# Side-chain swaps in an antibody Fv against acylphosphatase

The target was acylphosphatase: MNRDSEMLRLHIFISGRVQGVGFRNFIRTKAEELNLTGWIKNLEDGRVEAVFAGRENKVKEISAAVQTGPSLARVDNVDSKQEEYVDEFDKFRIVF

The starting Fv, with heavy chain (HC) and light chain (LC) each numbered sequentially: VH: EVQLQQSGPELVKPGASVKVSCKASGYDITFHATYWVKQNHGESLEWIAYINTRYDHRFYNQKFQGKATVTLDKSSSTAFMHLNSLTSEDSAVYYCARGNSGFHFWGQGTLVTVSA VL: QAVVTQESALTTSPGETVTLTCRSSTGAITLDHDANWVQEKPDHLFSGLIGVLGIQYPGVPARFSGSLTGDKAVLTITGAQTEDEAIYFCALYYNNYWVFGGGTKLTVL

All structures and binding effects described here came from computation, and none was measured.

## Variant 1: HC 101

Due to a swap of S to V at HC position 101, the predicted interaction was undermined. This CDR-H3 serine had hydrogen-bonded to target E56 and, through its backbone, to target E6. Valine has no hydroxyl to offer, but the variant could not be placed reliably, so the cause stayed uncertain. The starting design remained the current lead.

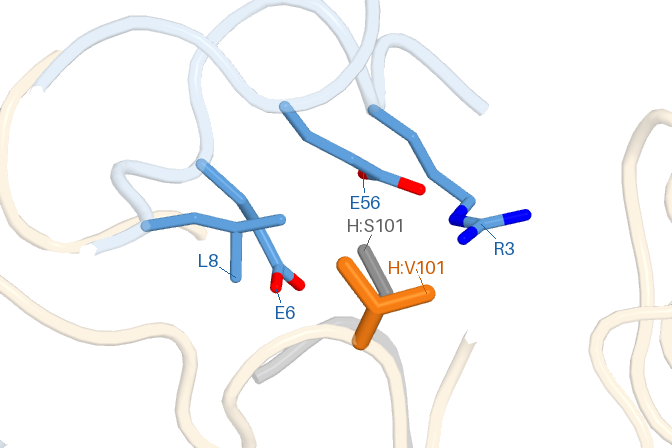
HC S101V near target R3, E6, L8 and E56, with the old side chain gray, the new one orange and target residues blue. In every panel, a dashed line is a polar contact in that particular model; the text goes by what most predictions agree on, which may be fewer bonds.

## Variant 2: LC 96

CDR-L3 was changed by N to L at LC position 96, and predicted binding suffered. The asparagine had only grazed target M1, too little contact to explain the setback. No dependable complex emerged, and the swap was dropped.

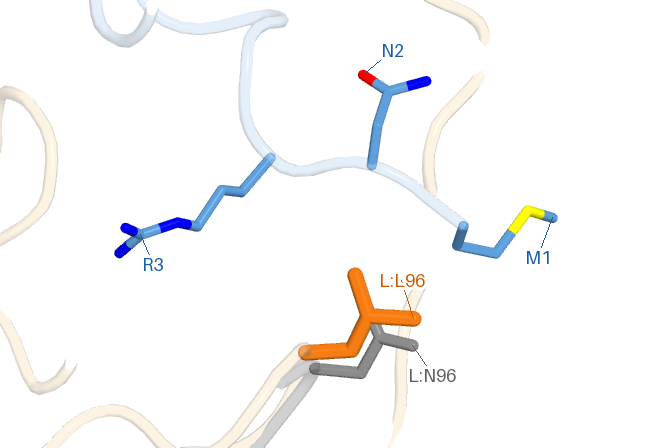
LC N96L overlaid on the earlier pose, near target M1, N2 and R3.

## Variant 3: HC 55

With Y to F at HC position 55, the target was expected to be held about equally tightly. This CDR-H2 ring lost its hydrogen bond to target R55 but stayed against that residue and gained contact with target S5 and M7. Broader packing may have offset the missing hydroxyl. The current lead kept tyrosine.

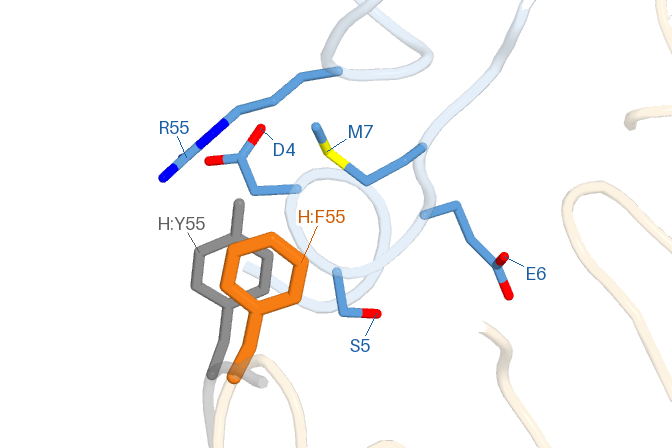
HC Y55F beside target D4, S5, E6, M7 and R55.

## Variant 4: HC 52, 99, 100 and LC 57

Swapping N to D at HC position 52, G to H at HC 99, N to L at HC 100 and Y to D at LC 57 weakened the modelled interaction. HC N52 and HC G99 had skimmed target E6, HC N100 had made a backbone hydrogen bond to it, and LC Y57 had rested on target Q82. Extra charge or bulk near E6 might have hurt, but the pose was uncertain and no swap was isolated. None was kept.

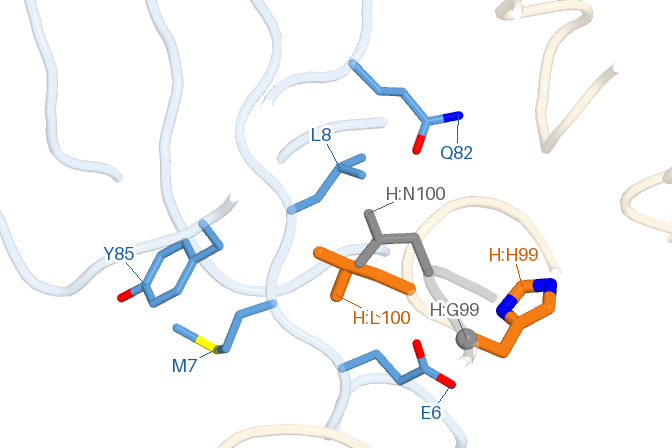
HC N100L and G99H overlaid on the earlier pose, near target E6, M7, L8, Q82 and Y85.

## Variant 5: HC 31, 55, 101 and LC 54

The binder took F to N at HC position 31, Y to F at HC 55, S to V at HC 101 and G to N at LC 54. What followed was a large predicted gain in binding, and this became the current lead.

HC V101 kept the backbone bond to target E6 and nestled against E6, L8 and E56, while HC F55 covered target S5, M7 and R55. In CDR-H1, HC N31 only brushed the target's Y85 to D87 loop, where phenylalanine had lain. LC N54 made no lasting contact. Elsewhere, HC R54 gained a salt bridge to target D87, and HC H32 and HC H57 gained hydrogen bonds to target E84 and S5, respectively.

Alone, the valine had fared worse and HC F55 had been neutral, so the gain seemed to need the other swaps or the combination.

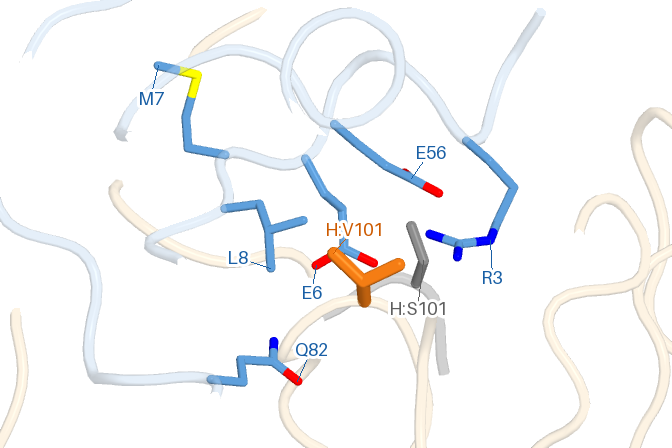
HC S101V among target R3, E6, M7, L8, E56 and Q82.

## Variant 6: HC 33, 52, 101 and LC 53

With A to V at HC position 33, N to Y at HC 52, V to Y at HC 101 and L to D at LC 53, the predicted hold was far weaker. HC A33 and HC V101 had touched target E6, HC N52 had bonded to the target's S5 backbone, and LC L53 had leaned on target K60. The larger HC side chains may have crowded the region around E6, though no reliable pose could confirm it. All were discarded.

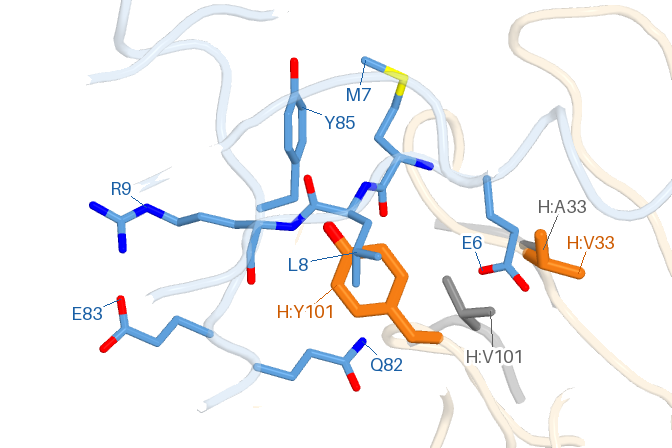
HC V101Y and A33V overlaid on the earlier pose, near target E6, M7, L8, R9, Q82, E83 and Y85.

## Variant 7: LC 55

Due to I to R at LC position 55, the computed interaction was badly undermined. This CDR-L2 isoleucine had lain against the target strand at S80, K81 and Q82. A long, charged side chain probably suited that spot poorly, although the complex could not be modelled with confidence. Isoleucine stayed.

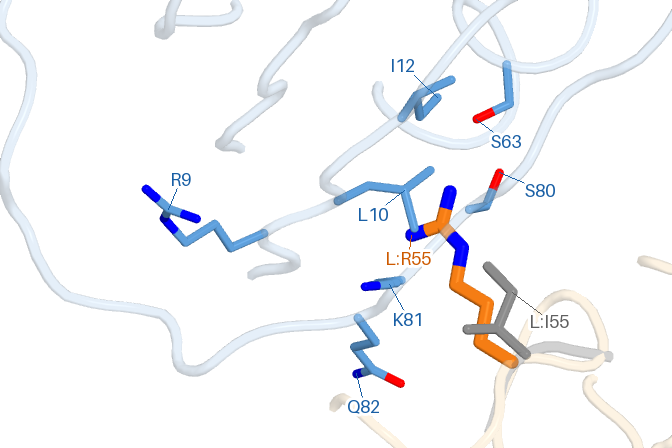
LC I55R overlaid on the earlier pose, near target R9, L10, I12, S63, S80, K81 and Q82.

## Variant 8: HC 54, 59, 99 and LC 57

The swaps were R to K at HC position 54, F to Y at HC 59, G to E at HC 99 and Y to S at LC 57. Predicted binding was severely impaired. HC R54 had touched target M7 and paired with D87, while HC F59 and LC Y57 had met target N2 and Q82, respectively. The new glutamate might have repelled target E6, but without a trustworthy pose, blame could not be assigned. The set was dropped.

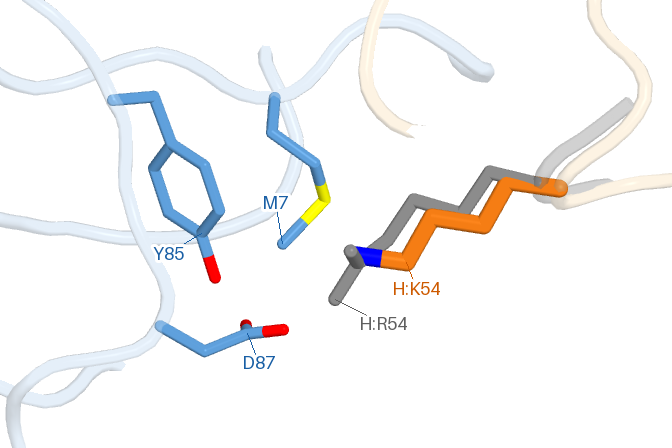
HC R54K overlaid on the earlier pose, near target M7, Y85 and D87.

## Variant 9: HC 57

With H to K at HC position 57, the target was predicted to be held more tightly. The CDR-H2 histidine had hydrogen-bonded to target S5, which lysine merely grazed, while HC F55 gained contact with target E6. Those contacts hardly explained the gain, though a positive charge plausibly suited the acidic stretch around target D4 and E6. This became the current lead.

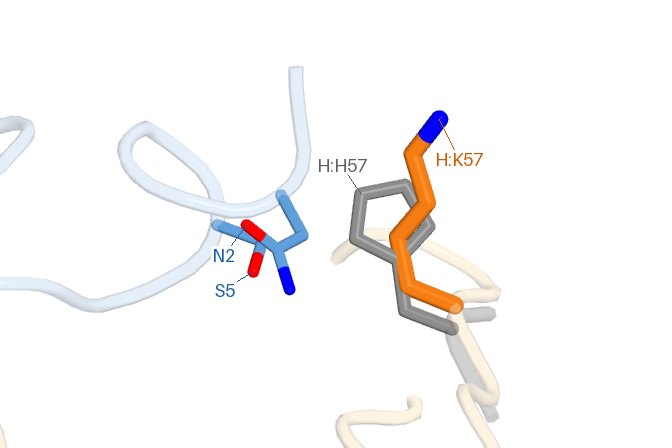
HC H57K near target N2 and S5.

## Variant 10: LC 55

Swapping I to L at LC position 55 reinforced the predicted interaction and gave a new current lead. Leucine preserved the contacts with target S80, K81 and Q82 and added a backbone hydrogen bond to Q82. LC L53 shifted from target K60 to L10, LC P58 reached target E83, and HC H32 bonded to the target's Y85 backbone. Leucine branches farther from the main chain than isoleucine, which may have let CDR-L2 settle against the strand.

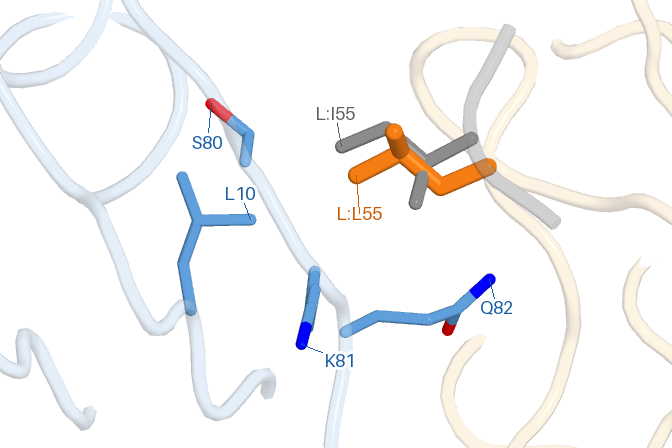
LC I55L beside target L10, S80, K81 and Q82.

## Variant 11: LC 34

CDR-L1 was changed by D to V at LC position 34, and modelled binding declined. The aspartate had formed salt bridges with target R3 and K60, whereas valine only skimmed R3 and E56. Those attractions apparently outweighed any repulsion from target E56. LC L55 also lost its backbone bond to target Q82. Aspartate was retained.

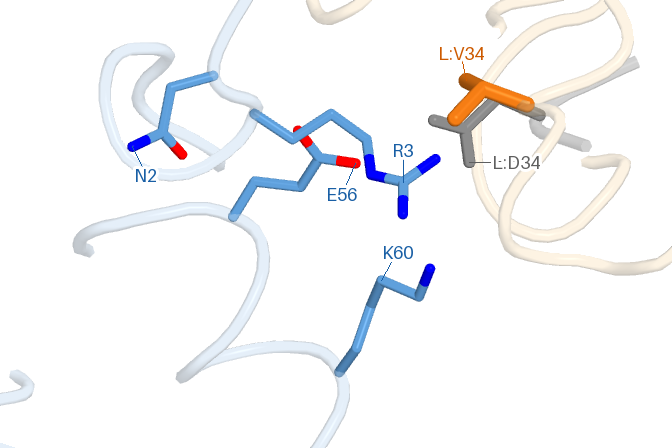
LC D34V near target N2, R3, E56 and K60.

## Variant 12: HC 50

With Y to L at HC position 50, the expected grip loosened. The CDR-H2 tyrosine had hydrogen-bonded to target S5, which the shorter, nonpolar leucine scarcely reached. New backbone bonds from HC V101 and HC G102 to target E6 apparently did not compensate, so tyrosine stayed.

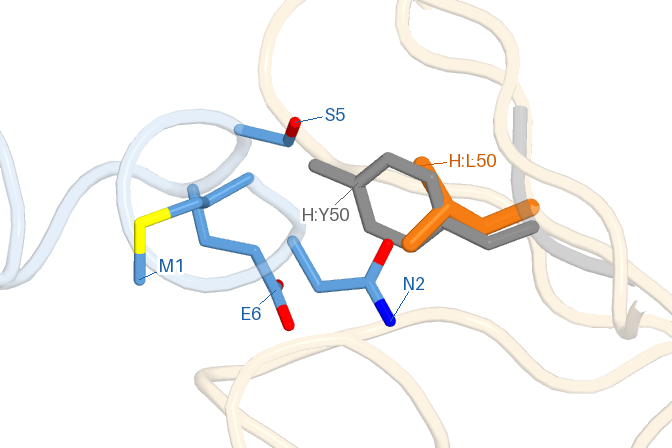
HC Y50L near target M1, N2, S5 and E6.

## Variant 13: HC 55, 100 and LC 55, 56

Due to F to Y at HC position 55, N to P at HC 100, L to I at LC 55 and Q to R at LC 56, the predicted interaction deteriorated sharply. HC Y55 regained its hydrogen bond to target R55, and LC 56 stayed marginal. HC P100 touched target L8 but lost the asparagine's bonds to target Q82 and the E83 backbone, while LC I55 lacked leucine's backbone bond to Q82. Weaker anchoring there was a plausible shared cause. None was adopted.

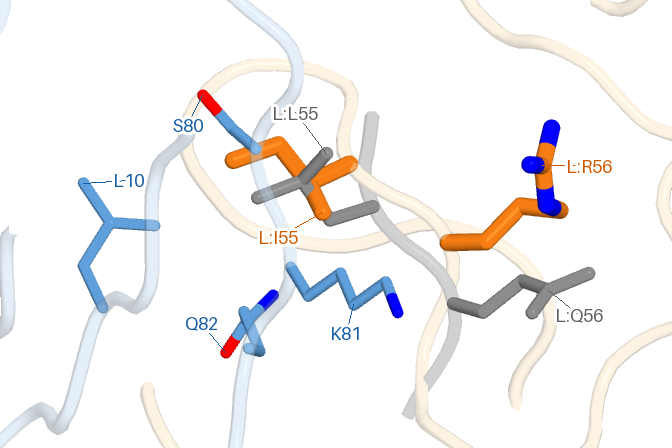
LC L55I and Q56R beside target L10, S80, K81 and Q82.

## Variant 14: HC 101

The binder was changed by V to K at HC position 101, with essentially no net effect on predicted binding. Valine had rested against target E56. Lysine formed a salt bridge with it and touched target E6, but also approached the positively charged target R3. Attraction and repulsion may have cancelled, and the current lead kept valine.

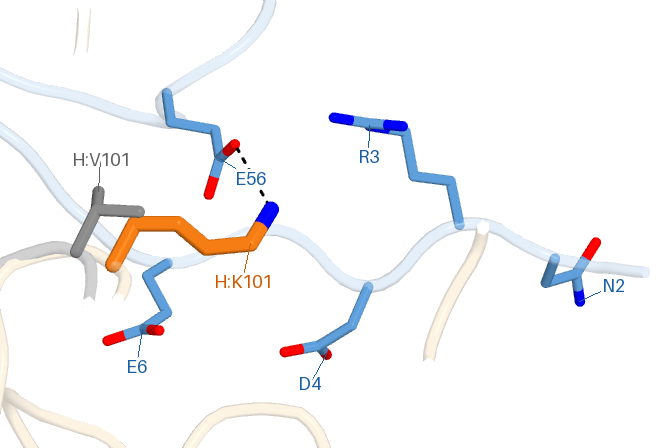
HC V101K among target N2, R3, D4, E6 and E56.

## Variant 15: LC 55

With L to V at LC position 55, the target was expected to be held far more weakly. Valine still met target S80, K81 and Q82, but the backbone bond to Q82 vanished. HC N100 also lost its bond to Q82, and LC L53 slipped from target L10 back to K60. Valine branches next to the main chain as isoleucine does, supporting the idea that leucine's shape mattered. Leucine stayed.

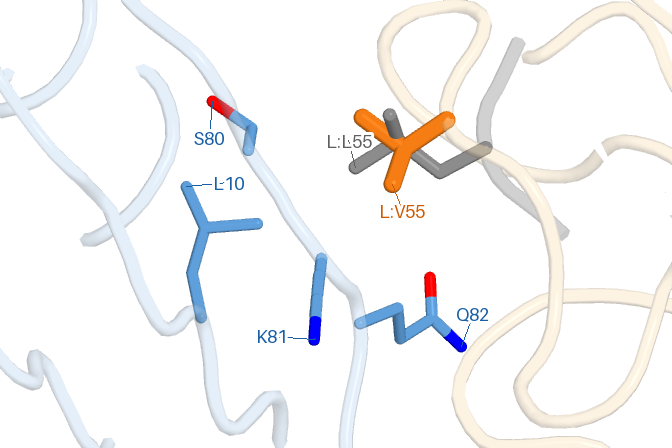
LC L55V beside target L10, S80, K81 and Q82.

## Variant 16: HC 54 and LC 55, 57, 96

Swapping R to W at HC position 54, L to I at LC 55, Y to G at LC 57 and N to A at LC 96 greatly weakened the computed interaction. Tryptophan could not replace the salt bridge to target D87, glycine removed a ring that had contacted target Q82, and isoleucine had already trailed leucine. LC N96 had been peripheral. No credible pose emerged to separate these effects, and all were dropped.

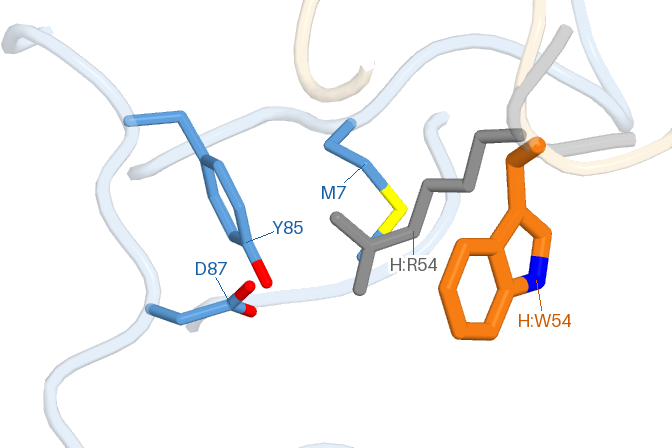
HC R54W overlaid on the earlier pose, near target M7, Y85 and D87.

## Variant 17: HC 59, 98, 100 and LC 58

The binder took F to Y at HC position 59, R to Y at HC 98, N to T at HC 100 and P to Q at LC 58. A steep fall in predicted binding followed. HC 59 made no stable contact either way. HC Y98 lost the salt bridge to target E84, HC T100 traded hydrogen bonds at target Q82 and E83 for contact with L8, and LC Q58 only brushed the same Q82 and E83 that proline had packed against. Together, these likely loosened the hold on that segment. The current lead stood.

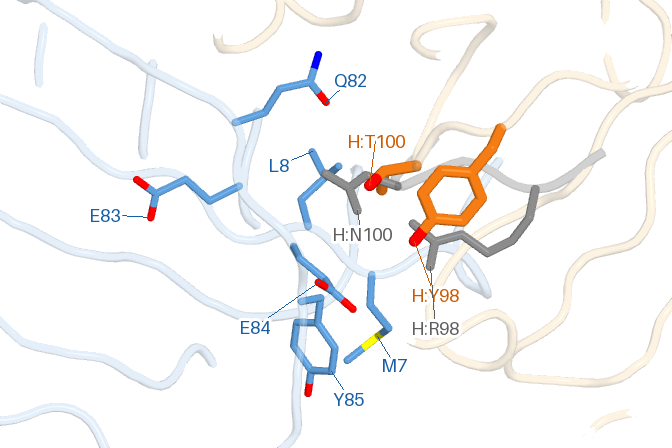
HC N100T and R98Y near target M7, L8, Q82, E83, E84 and Y85.

## Variant 18: LC 96

With N to S at LC position 96, the predicted hold was about the same. Serine gave up a faint contact with target M1. Given leucine's earlier result, this peripheral site may prefer small or polar side chains. The swap was not kept.

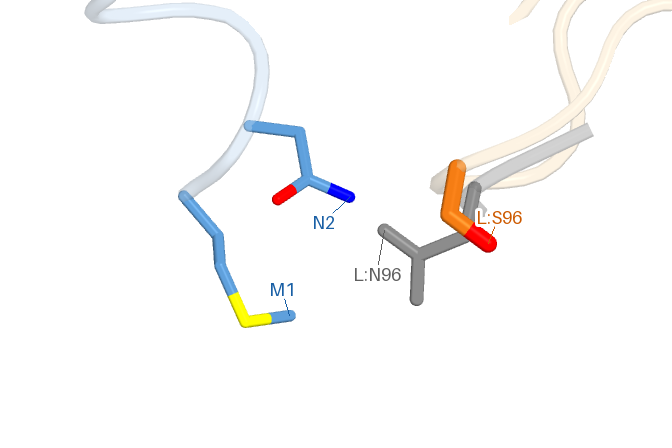
LC N96S near target M1 and N2.

## What the predictions favored

The best design was variant 10, carrying HC F31N, Y55F, H57K and S101V with LC G54N and I55L. Its interface was modelled with confidence, and its predicted binding was far better than the starting design's.

Its sequence: VH: EVQLQQSGPELVKPGASVKVSCKASGYDITNHATYWVKQNHGESLEWIAYINTRFDKRFYNQKFQGKATVTLDKSSSTAFMHLNSLTSEDSAVYYCARGNVGFHFWGQGTLVTVSA VL: QAVVTQESALTTSPGETVTLTCRSSTGAITLDHDANWVQEKPDHLFSGLIGVLNLQYPGVPARFSGSLTGDKAVLTITGAQTEDEAIYFCALYYNNYWVFGGGTKLTVL

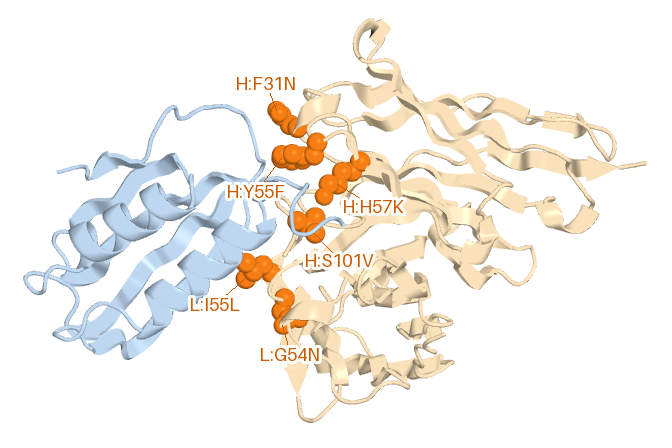
The final complex, with the target pale blue, the binder pale orange and side chains differing from the start as orange spheres.

Along the target's S80 to E84 segment, the predictions favored leucine at LC 55 over isoleucine, valine or arginine. They also supported keeping ring contacts from LC Y57 and LC P58, and hydrogen bonds from HC N100 and HC H32, although none of these was tested alone.

Near the target's N-terminus, the preferred arrangement had HC Y50 and HC Y35 offering hydroxyls to S5 and E6, with a ring at HC 55 against M7. At HC 101, facing target E56, valine and lysine did about equally well in the improved background.

Complementary charges completed the final model: HC K57 paired with target D4, HC R54 with D87, HC R98 with E84, and LC D34 with R3 and K60. The predictions argued against nonpolar replacements at LC 34 and HC 50, leucine at LC 96 and, more tentatively, losing either of those arginines or adding bulk or negative charge at HC 33, 52 and 99, beside target E6.